# Fitting a helical minibinder to retinol dehydrogenase 13

The starting design is a 63-residue, three-helix minibinder that lays its first two helices against eumetazoan retinol dehydrogenase 13. Every structure here is predicted, and every verdict on binding is computed from those models rather than measured.

Target sequence: MRCPYWKTQDGFEMQFGVNHLGHFLLTNLLLDMLERSQPSRIINVSSLAHTRGKIRFDDLQSEQEYSPGPAYAQSKLANVLFTRELSKRLDDTDVLVTAVHPGLVKTELARHTSFAKSKIASLTLAPIAWVFFKSVRQGAQTAVHCAVADDIESGLYYSDCKAKEPAEQGKDDRAAKQLWEVSADLVDLEKTI

Starting binder: SNKLSKAELATSLSSILTIASAAFEESGGDKEYLKDLEKAIKKLKKNGGDEEAFLEVIDILFN

Folding the sequences together gives this model.
Amino acid sequence: MRCPYWKTQDGFEMQFGVNHLGHFLLTNLLLDMLERSQPSRIINVSSLAHTRGKIRFDDLQSEQEYSPGPAYAQSKLANVLFTRELSKRLDDTDVLVTAVHPGLVKTELARHTSFAKSKIASLTLAPIAWVFFKSVRQGAQTAVHCAVADDIESGLYYSDCKAKEPAEQGKDDRAAKQLWEVSADLVDLEKTI
Amino acid sequence: SNKLSKAELATSLSSILTIASAAFEESGGDKEYLKDLEKAIKKLKKNGGDEEAFLEVIDILFN
């Protein structure tokens, strides 16, 4: 049965739980096929926002208290921790796992001459243009690099097509293992790798 | 039906996961979407990765 309260409270409370747990479940459902089709790669989309994240093991889905910024940051930190733990669990395979921060790339609409030529329009319309015409190419360069480059190291966080240190809490291997175990229990996975 | 080669399957599965990561952020936590996706993934696994099952998963991710 679906949890009906997620529709009546706010999207961010259930959004973290579904987005992280949804991705966790999907990845685990595909793992045996990914291992059988190795060499293969798993590219997890994170964000610079992970640097502000904290894993609240006592209230992962914000049932006691919800704040949209912290909930988003927690989900992106979860992506970094998931990458580390999954990579360790796949260490004996040729399945590479990376986390990617999609870079911010100006849209071609924002570079049009009339838009770029007006100082006032640039200050007022640029945020609107970002909302309506998100760059389809955002994050693509780093994600493509992680998908095809010969020098990719599994378990790492990538930004601007280079390995980059995540926040300190993104290196917490005990939290990464604990998050994996809690996530598997929450999505009713009987067995994980 | 057309079976994907091992290399095509690896690329396709990687693409599904990358796209799904971005799509979950956009969905706002729609559990019906996740349920439909889970069913399609299980069908893909059952069919051994044929092209039709793969395209069904892609259709869910973009619709």
């Amino acid at each position: 049965m679906r949890c009906p309260y997620w529709k009546t409270q706010d999207g961010f409370e259930m959004q973290f739980g579904v987005n992280h747990l949804g991705h966790f479940l999907l990845t685990n459902l595909l793992l045996d096929m990914l291992e059988r089709s190795q060499p293969s790669r798993i590219i997890n989309v994170s964000s610079l926002a992970h640097t502000r994240g904290k894993i609240r093991f006592d209230d992962l889905q914000s049932e006691q208290e919800y704040s949209p910024g912290p909930a988003y940051a927690q989900s992106k930190l979860a992506n970094v921790l998931f990458t580390r733990e999954l990579s360790k669990r796949l260490d004996d395979t040729d399945v590479l796992v990376t986390a990617v921060h999609p870079g911010l790339v100006k849209t071609e609409l924002a570079r049009h001459t009339s838009f770029a030529k007006s100082k006032i329009a640039s200050l007022t319309l640029a945020p609107i243009a970002w909302v309506f015409f998100k760059s389809v190419r955002q994050g693509a360069q780093t994600a493509v690099h992680c998908a095809v480059a010969d020098d990719i190291e599994s378990g790492l966080y990538y930004s601007d097509c280079k390995a980059k240190e995540p926040a300190e809490q993104g290196k917490d291997d005990r939290a990464a293992k604990q998050l994996w175990e809690v996530s598997a229990d929450l999505v009713d996975l009987e067995k994980t790798i | 039906s057309n079976k994907l080669s091992k290399a095509e399957l690896a690329t396709s599965l990687s693409s599904i996961l990358t796209i799904a990561s971005a799509a979950f952020e956009e969905s706002g936590g729609d559990k019906e979407y996740l349920k439909d996706l889970e069913k399609a993934i299980k069908k893909l696994k059952k069919n051994g990765g044929d092209e039709e099952a793969f395209l069904e998963v892609i259709d869910i991710l973009f619709n």

Binder Leu9, Leu13, Leu17, Phe24, Leu37 and Ile41 cover a largely hydrophobic helical surface that includes target Leu26, Leu30 and Met33. Alongside it, binder Ser14 and Ser21 hydrogen-bond to the backbone of a target strand, and binder Glu25 forms a salt bridge with target Lys76.

Each round mutates the working design, the best so far. Because mutations arrive together, any explanation based on one of them is an inference.

## Helix 1 and its surroundings

What happens with K6N+L13H+G28M+L44M?

Prediction: The variant ranks worse, and no reliable bound pose emerges. Binder Leu13 ordinarily nestles among target Leu30, Met33 and Leu34, a greasy site that probably suits polar histidine poorly. The hydrogen bond from binder Lys6 to the backbone of target Gln38 is also at risk.

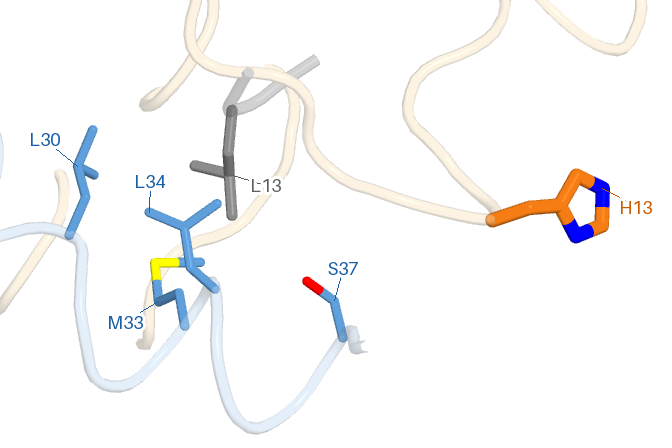
Binder L13H beside target Leu30, Met33 and Leu34, with the old side chain gray, the new one orange and target residues blue. Throughout, dashed lines are the polar contacts of just the one model drawn; the text follows the consensus of the predictions, so the two can differ.

How does L13D+S21Y+G29Y fare?

Prediction: Predicted affinity decreases, and the binder's placement becomes uncertain. Aspartate at binder position 13 would bury a charge in that same hydrophobic site. Tyrosine may also be too bulky where binder Ser21 meets target Val45, whereas the binder's loop residue Gly29 has little contact to lose.

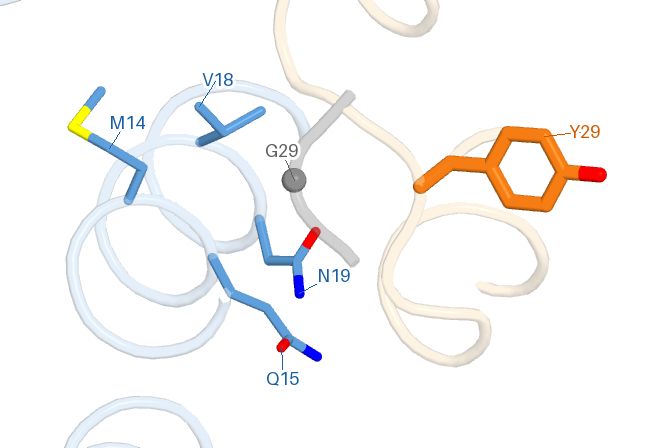
Binder G29Y near target Met14, Gln15, Val18 and Asn19.

What would you expect of A10E+E26D+E32Q?

Prediction: The set is predicted to be deleterious, with no trustworthy pose. Of these binder residues, only Ala10 has close partners, target Ser37 and Ser40. A long, charged glutamate plausibly cannot fit where a methyl group sits.

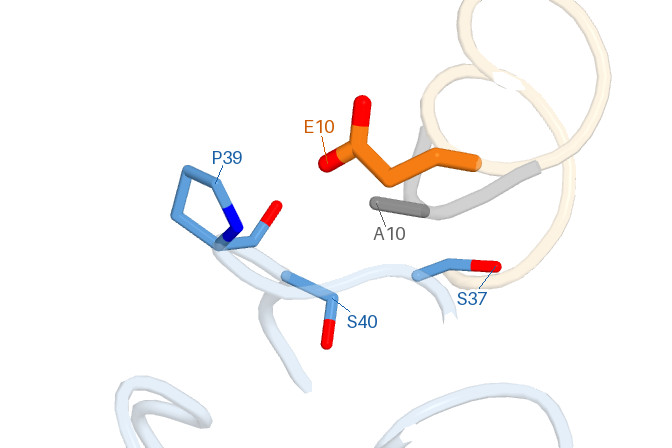
Binder A10E with target Ser37, Pro39 and Ser40.

Where does K6E+L9S+E26Y land?

Prediction: It ranks worse and cannot be placed with confidence. Serine removes much of the nonpolar surface that binder Leu9 presents to target Met33 and Ser37, while K6E reverses a charge beside target Gln38. Either could loosen the beginning of helix 1.

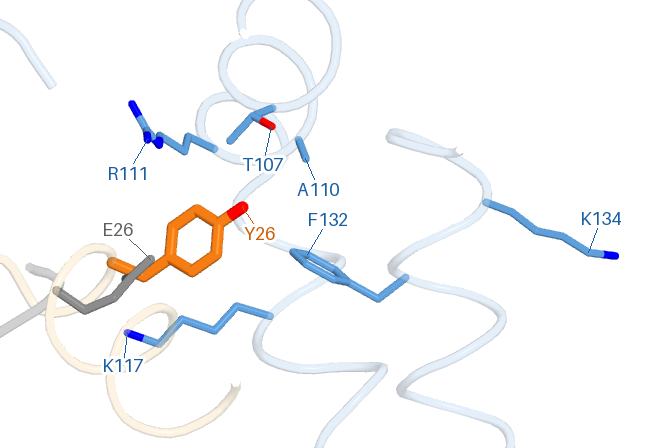
Binder E26Y with target Arg111, Phe132 and Lys134.

What about K6P+F24S+K31F+E32P?

Prediction: The modelled interface deteriorates, leaving no dependable pose. Serine cannot supply the ring that binder Phe24 rests on target Gly22 and Leu26. Helices 1 and 2 also each receive a proline, which lacks a backbone amide hydrogen and may distort them.

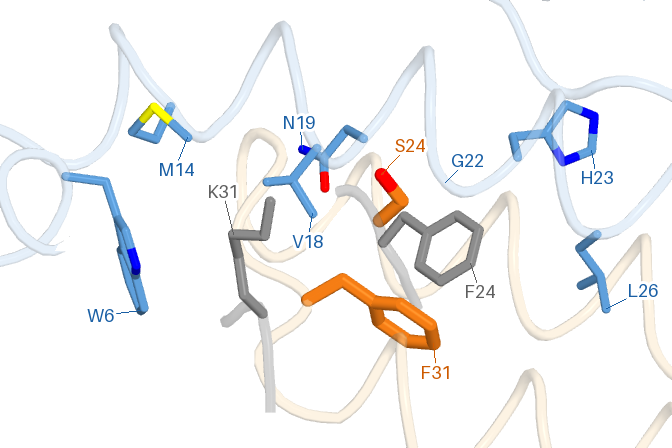
Binder F24S and K31F near target Trp6, Val18, Gly22 and Leu26.

Does L17R+D30L+K35D help or hurt?

Prediction: It is predicted to be damaging, and the pose is unresolved. Binder Asp30 and Lys35 have no consistent partners, but binder Leu17 lies against target Leu26, Thr27, Leu30 and Ile42. Burying arginine there is the likeliest cost. The starting sequence remains the working design.

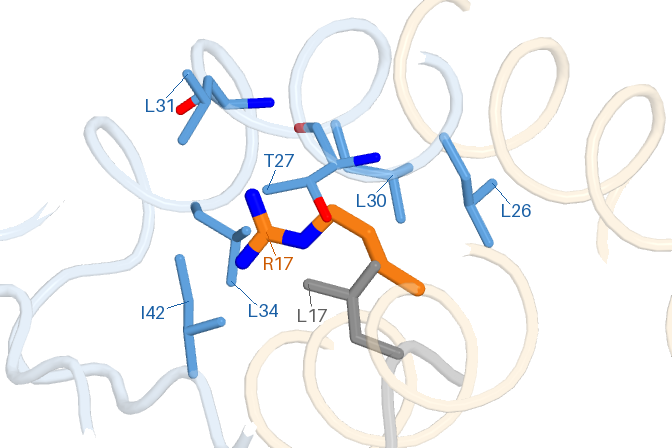
Binder L17R among target Leu26, Thr27, Leu30 and Ile42.

## The polar contacts and their neighbours

What follows from E25D+K45R, which preserves both charges?

Prediction: Predicted affinity increases, and both mutations carry forward. The shorter binder Asp25 keeps the hydrogen bond to target Tyr72 and the salt bridge to target Lys76, though it stops packing against the tyrosine. Binder Arg45 still engages target Leu29 and Met33 but lacks the salt bridge to target Asp32. The pose shifts, bringing binder Lys42 onto target Leu29. These mixed changes do not clearly explain the gain.

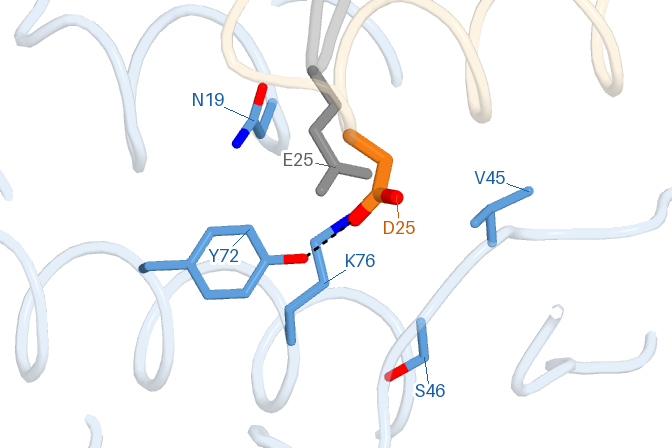
Binder E25D with target Asn19, Tyr72 and Lys76.

How does S21Q+L44F+F62H, one mutation per helix, compare?

Prediction: The modelled interface improves greatly, making this the working design. Binder Gln21 reaches further than serine, hydrogen-bonding to the backbone of target Ile43 as well as Val45 and adding packing against target His23 and Asn44. An amide can both donate and accept hydrogen bonds, which suits an exposed strand backbone.

Binder Phe44 rests on target Met33, which leucine only grazes, and binder His62 makes new contacts with target Trp130 and Lys134. As the pose moves, binder Glu8 pairs with target Lys119, while binder Phe24 and Leu37 leave target Leu26. All three mutations could contribute.

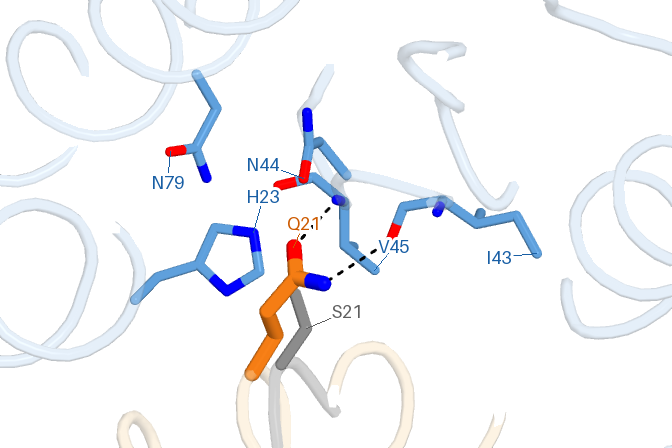
Binder S21Q beside target His23, Ile43, Asn44 and Val45.

What does F24L+Y33L+I58M do?

Prediction: The trio is predicted to be beneficial and is kept. Binder Leu24 contacts target Val18, replacing phenylalanine's contacts with target Trp6, Gly22 and His23. Binder Leu34 now reaches target Gly22 and Leu26, perhaps using room the ring vacates, and binder Lys31 pairs with target Asp10. Binder positions 33 and 58 have no stable target partner in either model.

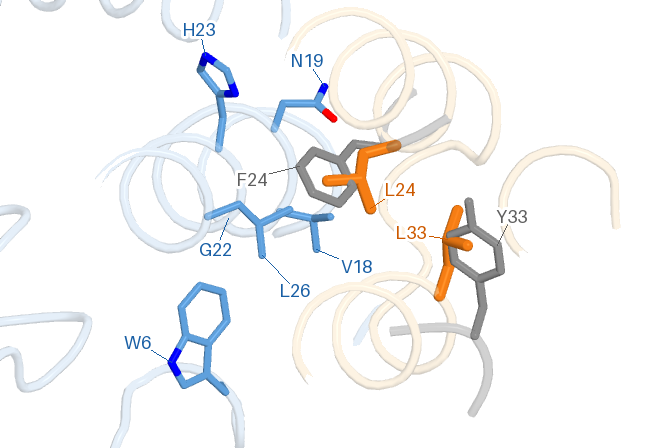
Binder F24L and Y33L with target Trp6, Val18, Gly22 and Leu26.

## The middle of the interface

How would you rank A7Q+L17A+E38M?

Prediction: Far worse than the working design. Binder Ala17 only brushes the surface, giving up leucine's packing against target Leu26, Thr27 and Leu30 and probably leaving a cavity. Binder Met38 extends its position's contacts from target Leu25 to Leu26 and Leu29, but that does not rescue the variant. Binder position 7 stays peripheral.

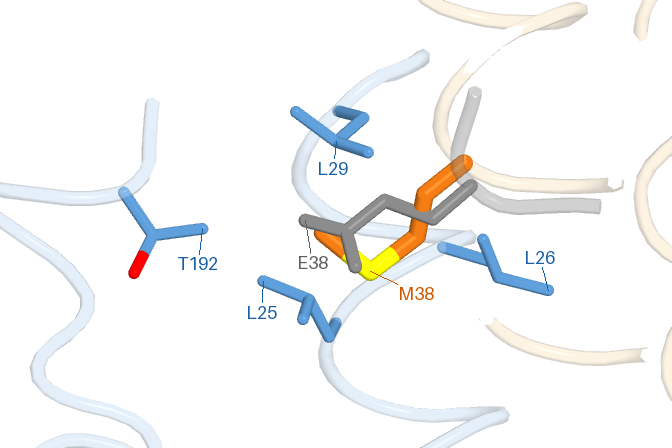
Binder E38M beside target Leu25, Leu26 and Leu29.

And L13V+E26Q+G29T?

Prediction: The set is predicted to be roughly neutral and is not adopted. Binder Val13 keeps target Leu30 and Leu34 but loses Met33. Binder Gln26 picks up target Val136, and binder Thr29 meets target Trp6. A smaller hydrophobe seems tolerable at position 13, although those gains could mask a cost.

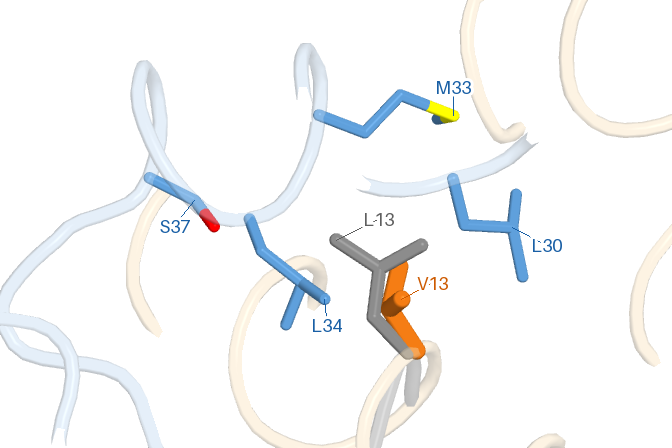
Binder L13V with target Leu30, Met33 and Leu34.

What comes of L9F+L13S+Q21Y+E26T?

Prediction: Predicted affinity decreases sharply, with no convincing pose. Serine strips hydrophobic bulk from binder position 13, and tyrosine removes the amide through which binder Gln21 bonds to target His23 and Val45. Phenylalanine at binder position 9 may also crowd target Met33.

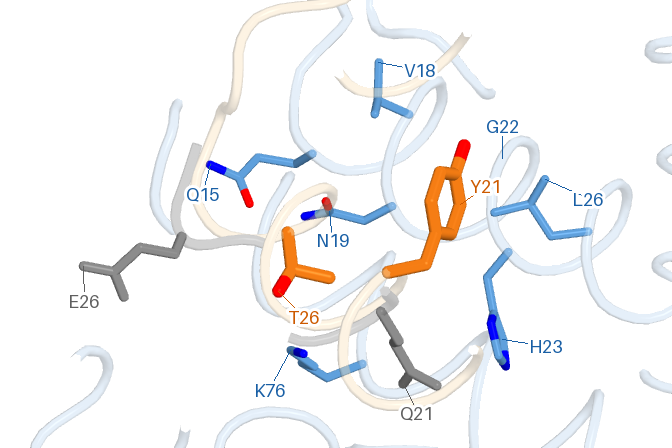
Binder Q21Y and E26T near target Asn19, His23 and Lys76.

How does helix 1 respond to S14T+S15T+I19Q+A22M?

Prediction: The variant ranks better and becomes the working design. Binder Thr14 retains serine's hydrogen bond to the backbone of target Arg41 and adds packing on target Ile43, as its extra methyl group might allow. Binder Met22 reaches target Val45, whereas alanine hardly touches the target.

In the shifted pose, binder Thr15 trades target Thr124 and Ile128 for Phe132, and binder Gln19 gives up isoleucine's packing on target Pro127, Ile128 and Val131. A closer fit along the strand may outweigh that loss.

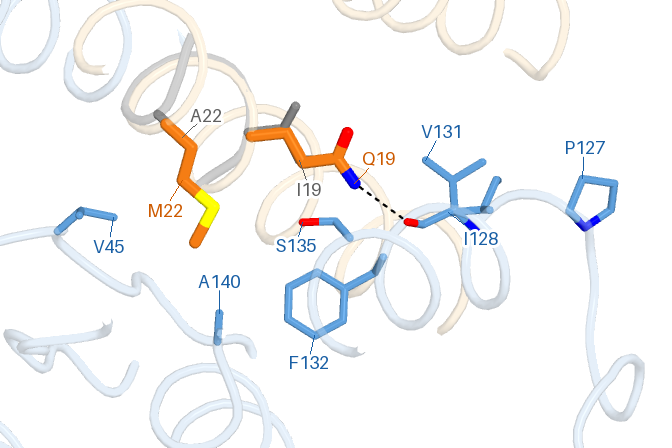
Binder I19Q and A22M with target Val45, Ile128, Val131 and Phe132.

## Helix 2 and the adjoining face of helix 1

What is the effect of L4F+D30Y+K42A+F44Q?

Prediction: It is predicted to be severely damaging, and the binder finds no reliable placement. Alanine shortens the side chain that binder Lys42 lays on target Leu29, and glutamine replaces the ring covering target Met33. Helix 2 probably loses support, though enlarging binder Leu4 against target Ile128 may also matter.

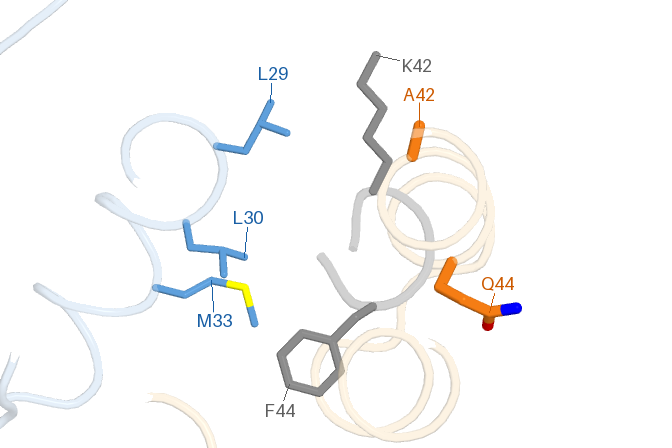
Binder F44Q and K42A beside target Leu29, Leu30 and Met33.

Which way does L17D+E26L+E51P go?

Prediction: The modelled interface deteriorates. Binder Asp17 gains a hydrogen bond to target Thr27 but loses leucine's contacts with target Leu26 and Leu30. That bond probably cannot repay the cost of taking a carboxylate out of water. Binder positions 26 and 51 have little or no contact, though proline could disturb helix 3.

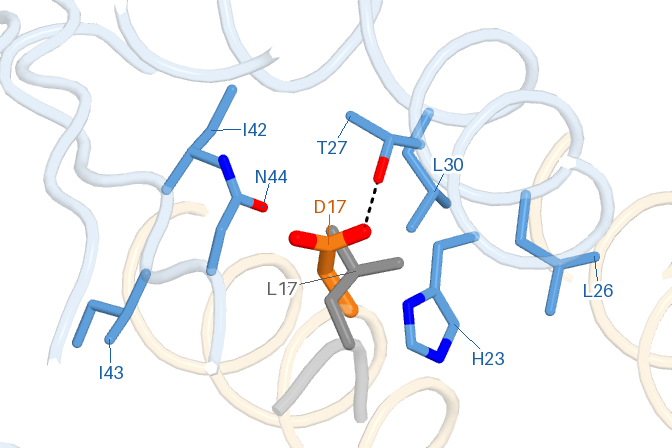
Binder L17D among target Leu26, Thr27 and Leu30.

What do the larger side chains of A10I+E38R bring?

Prediction: Predicted affinity decreases. Binder Ile10 adds target Pro39 to alanine's partners, and binder Arg38 touches target Leu26 as well as Leu25. Added contacts do not explain a decline, but the pose shifts, possibly because position 10 has little spare room.

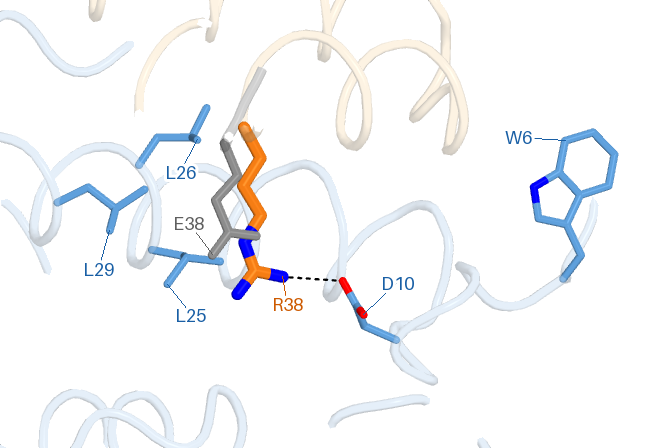
Binder E38R near target Asp10, Leu25 and Leu26.

How does I16T+Q19N+L34V turn out?

Prediction: It ranks far worse. Binder Leu34 spans target Trp6, Val18, Gly22 and Leu26, whereas the shorter valine meets target Thr8, Met14 and Val18 in an altered pose. Binder Thr16 loses a marginal contact, and binder Asn19 settles on target Ser135. Binder Asp25 also loses the hydrogen bond it makes to target Asn19 in the working design, suggesting that the disturbance spreads.

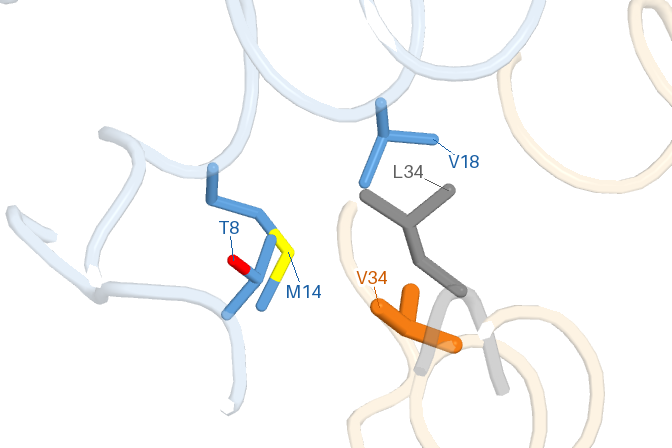
Binder L34V with target Thr8, Met14 and Val18.

What is your call on K6S+G29V+E38F?

Prediction: The combination is predicted to be strongly deleterious. Binder Ser6 lacks lysine's hydrogen bond to target Gln38. Binder Val29 reaches target Gln15, and binder Phe38 spreads beyond target Leu25 to Gly22, Leu26 and Leu29. Yet the pose moves: binder Gln21 loses its hydrogen bond to target His23, and binder Leu24 and Leu34 leave target Val18. New bulk at the rim may displace more useful contacts.

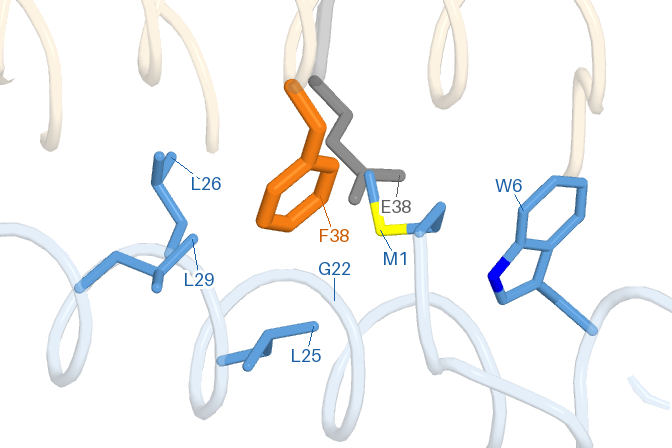
Binder E38F beside target Gly22, Leu25, Leu26 and Leu29.

## The whole interface

The best design overall is the working design reached with S14T+S15T+I19Q+A22M, which also carries E25D+K45R, S21Q+L44F+F62H and F24L+Y33L+I58M. It ranks far better than the start, and its interface is predicted with confidence.

Final binder: SNKLSKAELATSLTTILTQAQMALDESGGDKELLKDLEKAIKKFRKNGGDEEAFLEVMDILHN

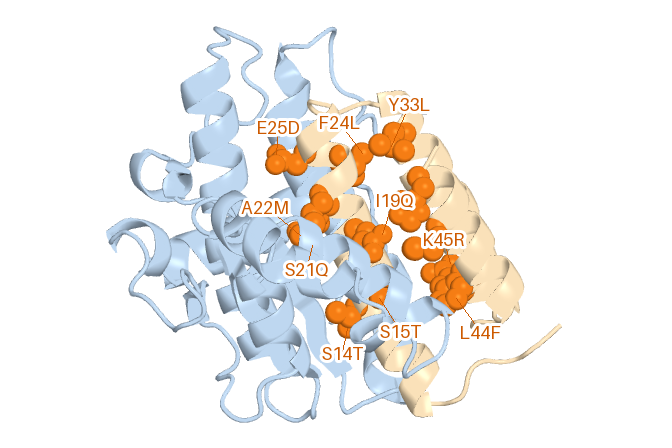
The final complex, with the target pale blue, the binder pale orange and side chains that differ from the start as orange spheres.

What does this target want? Over its Leu26, Leu30, Met33 and Leu34, the predictions favor hydrophobic cover: leucines at binder positions 9, 13, 17 and 34, supported by binder Ile41 and Phe44. Valine appears tolerable at 13.

Along the target strand from Arg41 to Val45, they favor side chains that both pack and hydrogen-bond to backbone, as binder Thr14 and Gln21 do, with Met22 packing alongside. At the edges, the favored binder keeps Lys6 near target Gln38, a small Ala10 against target Ser37 and Ser40, Leu24 on target Val18, acidic Asp25 facing target Lys76, and the long Lys42 and Arg45 beside target Leu29.

Although no mutation is tested alone, the predictions argue against polar or charged residues at binder position 13, a charge or a tiny side chain at 17, bulk at 10, tyrosine at 21 and a shorter side chain at 34. They favor preserving this central fit over gaining extra contacts with a larger residue at binder position 38.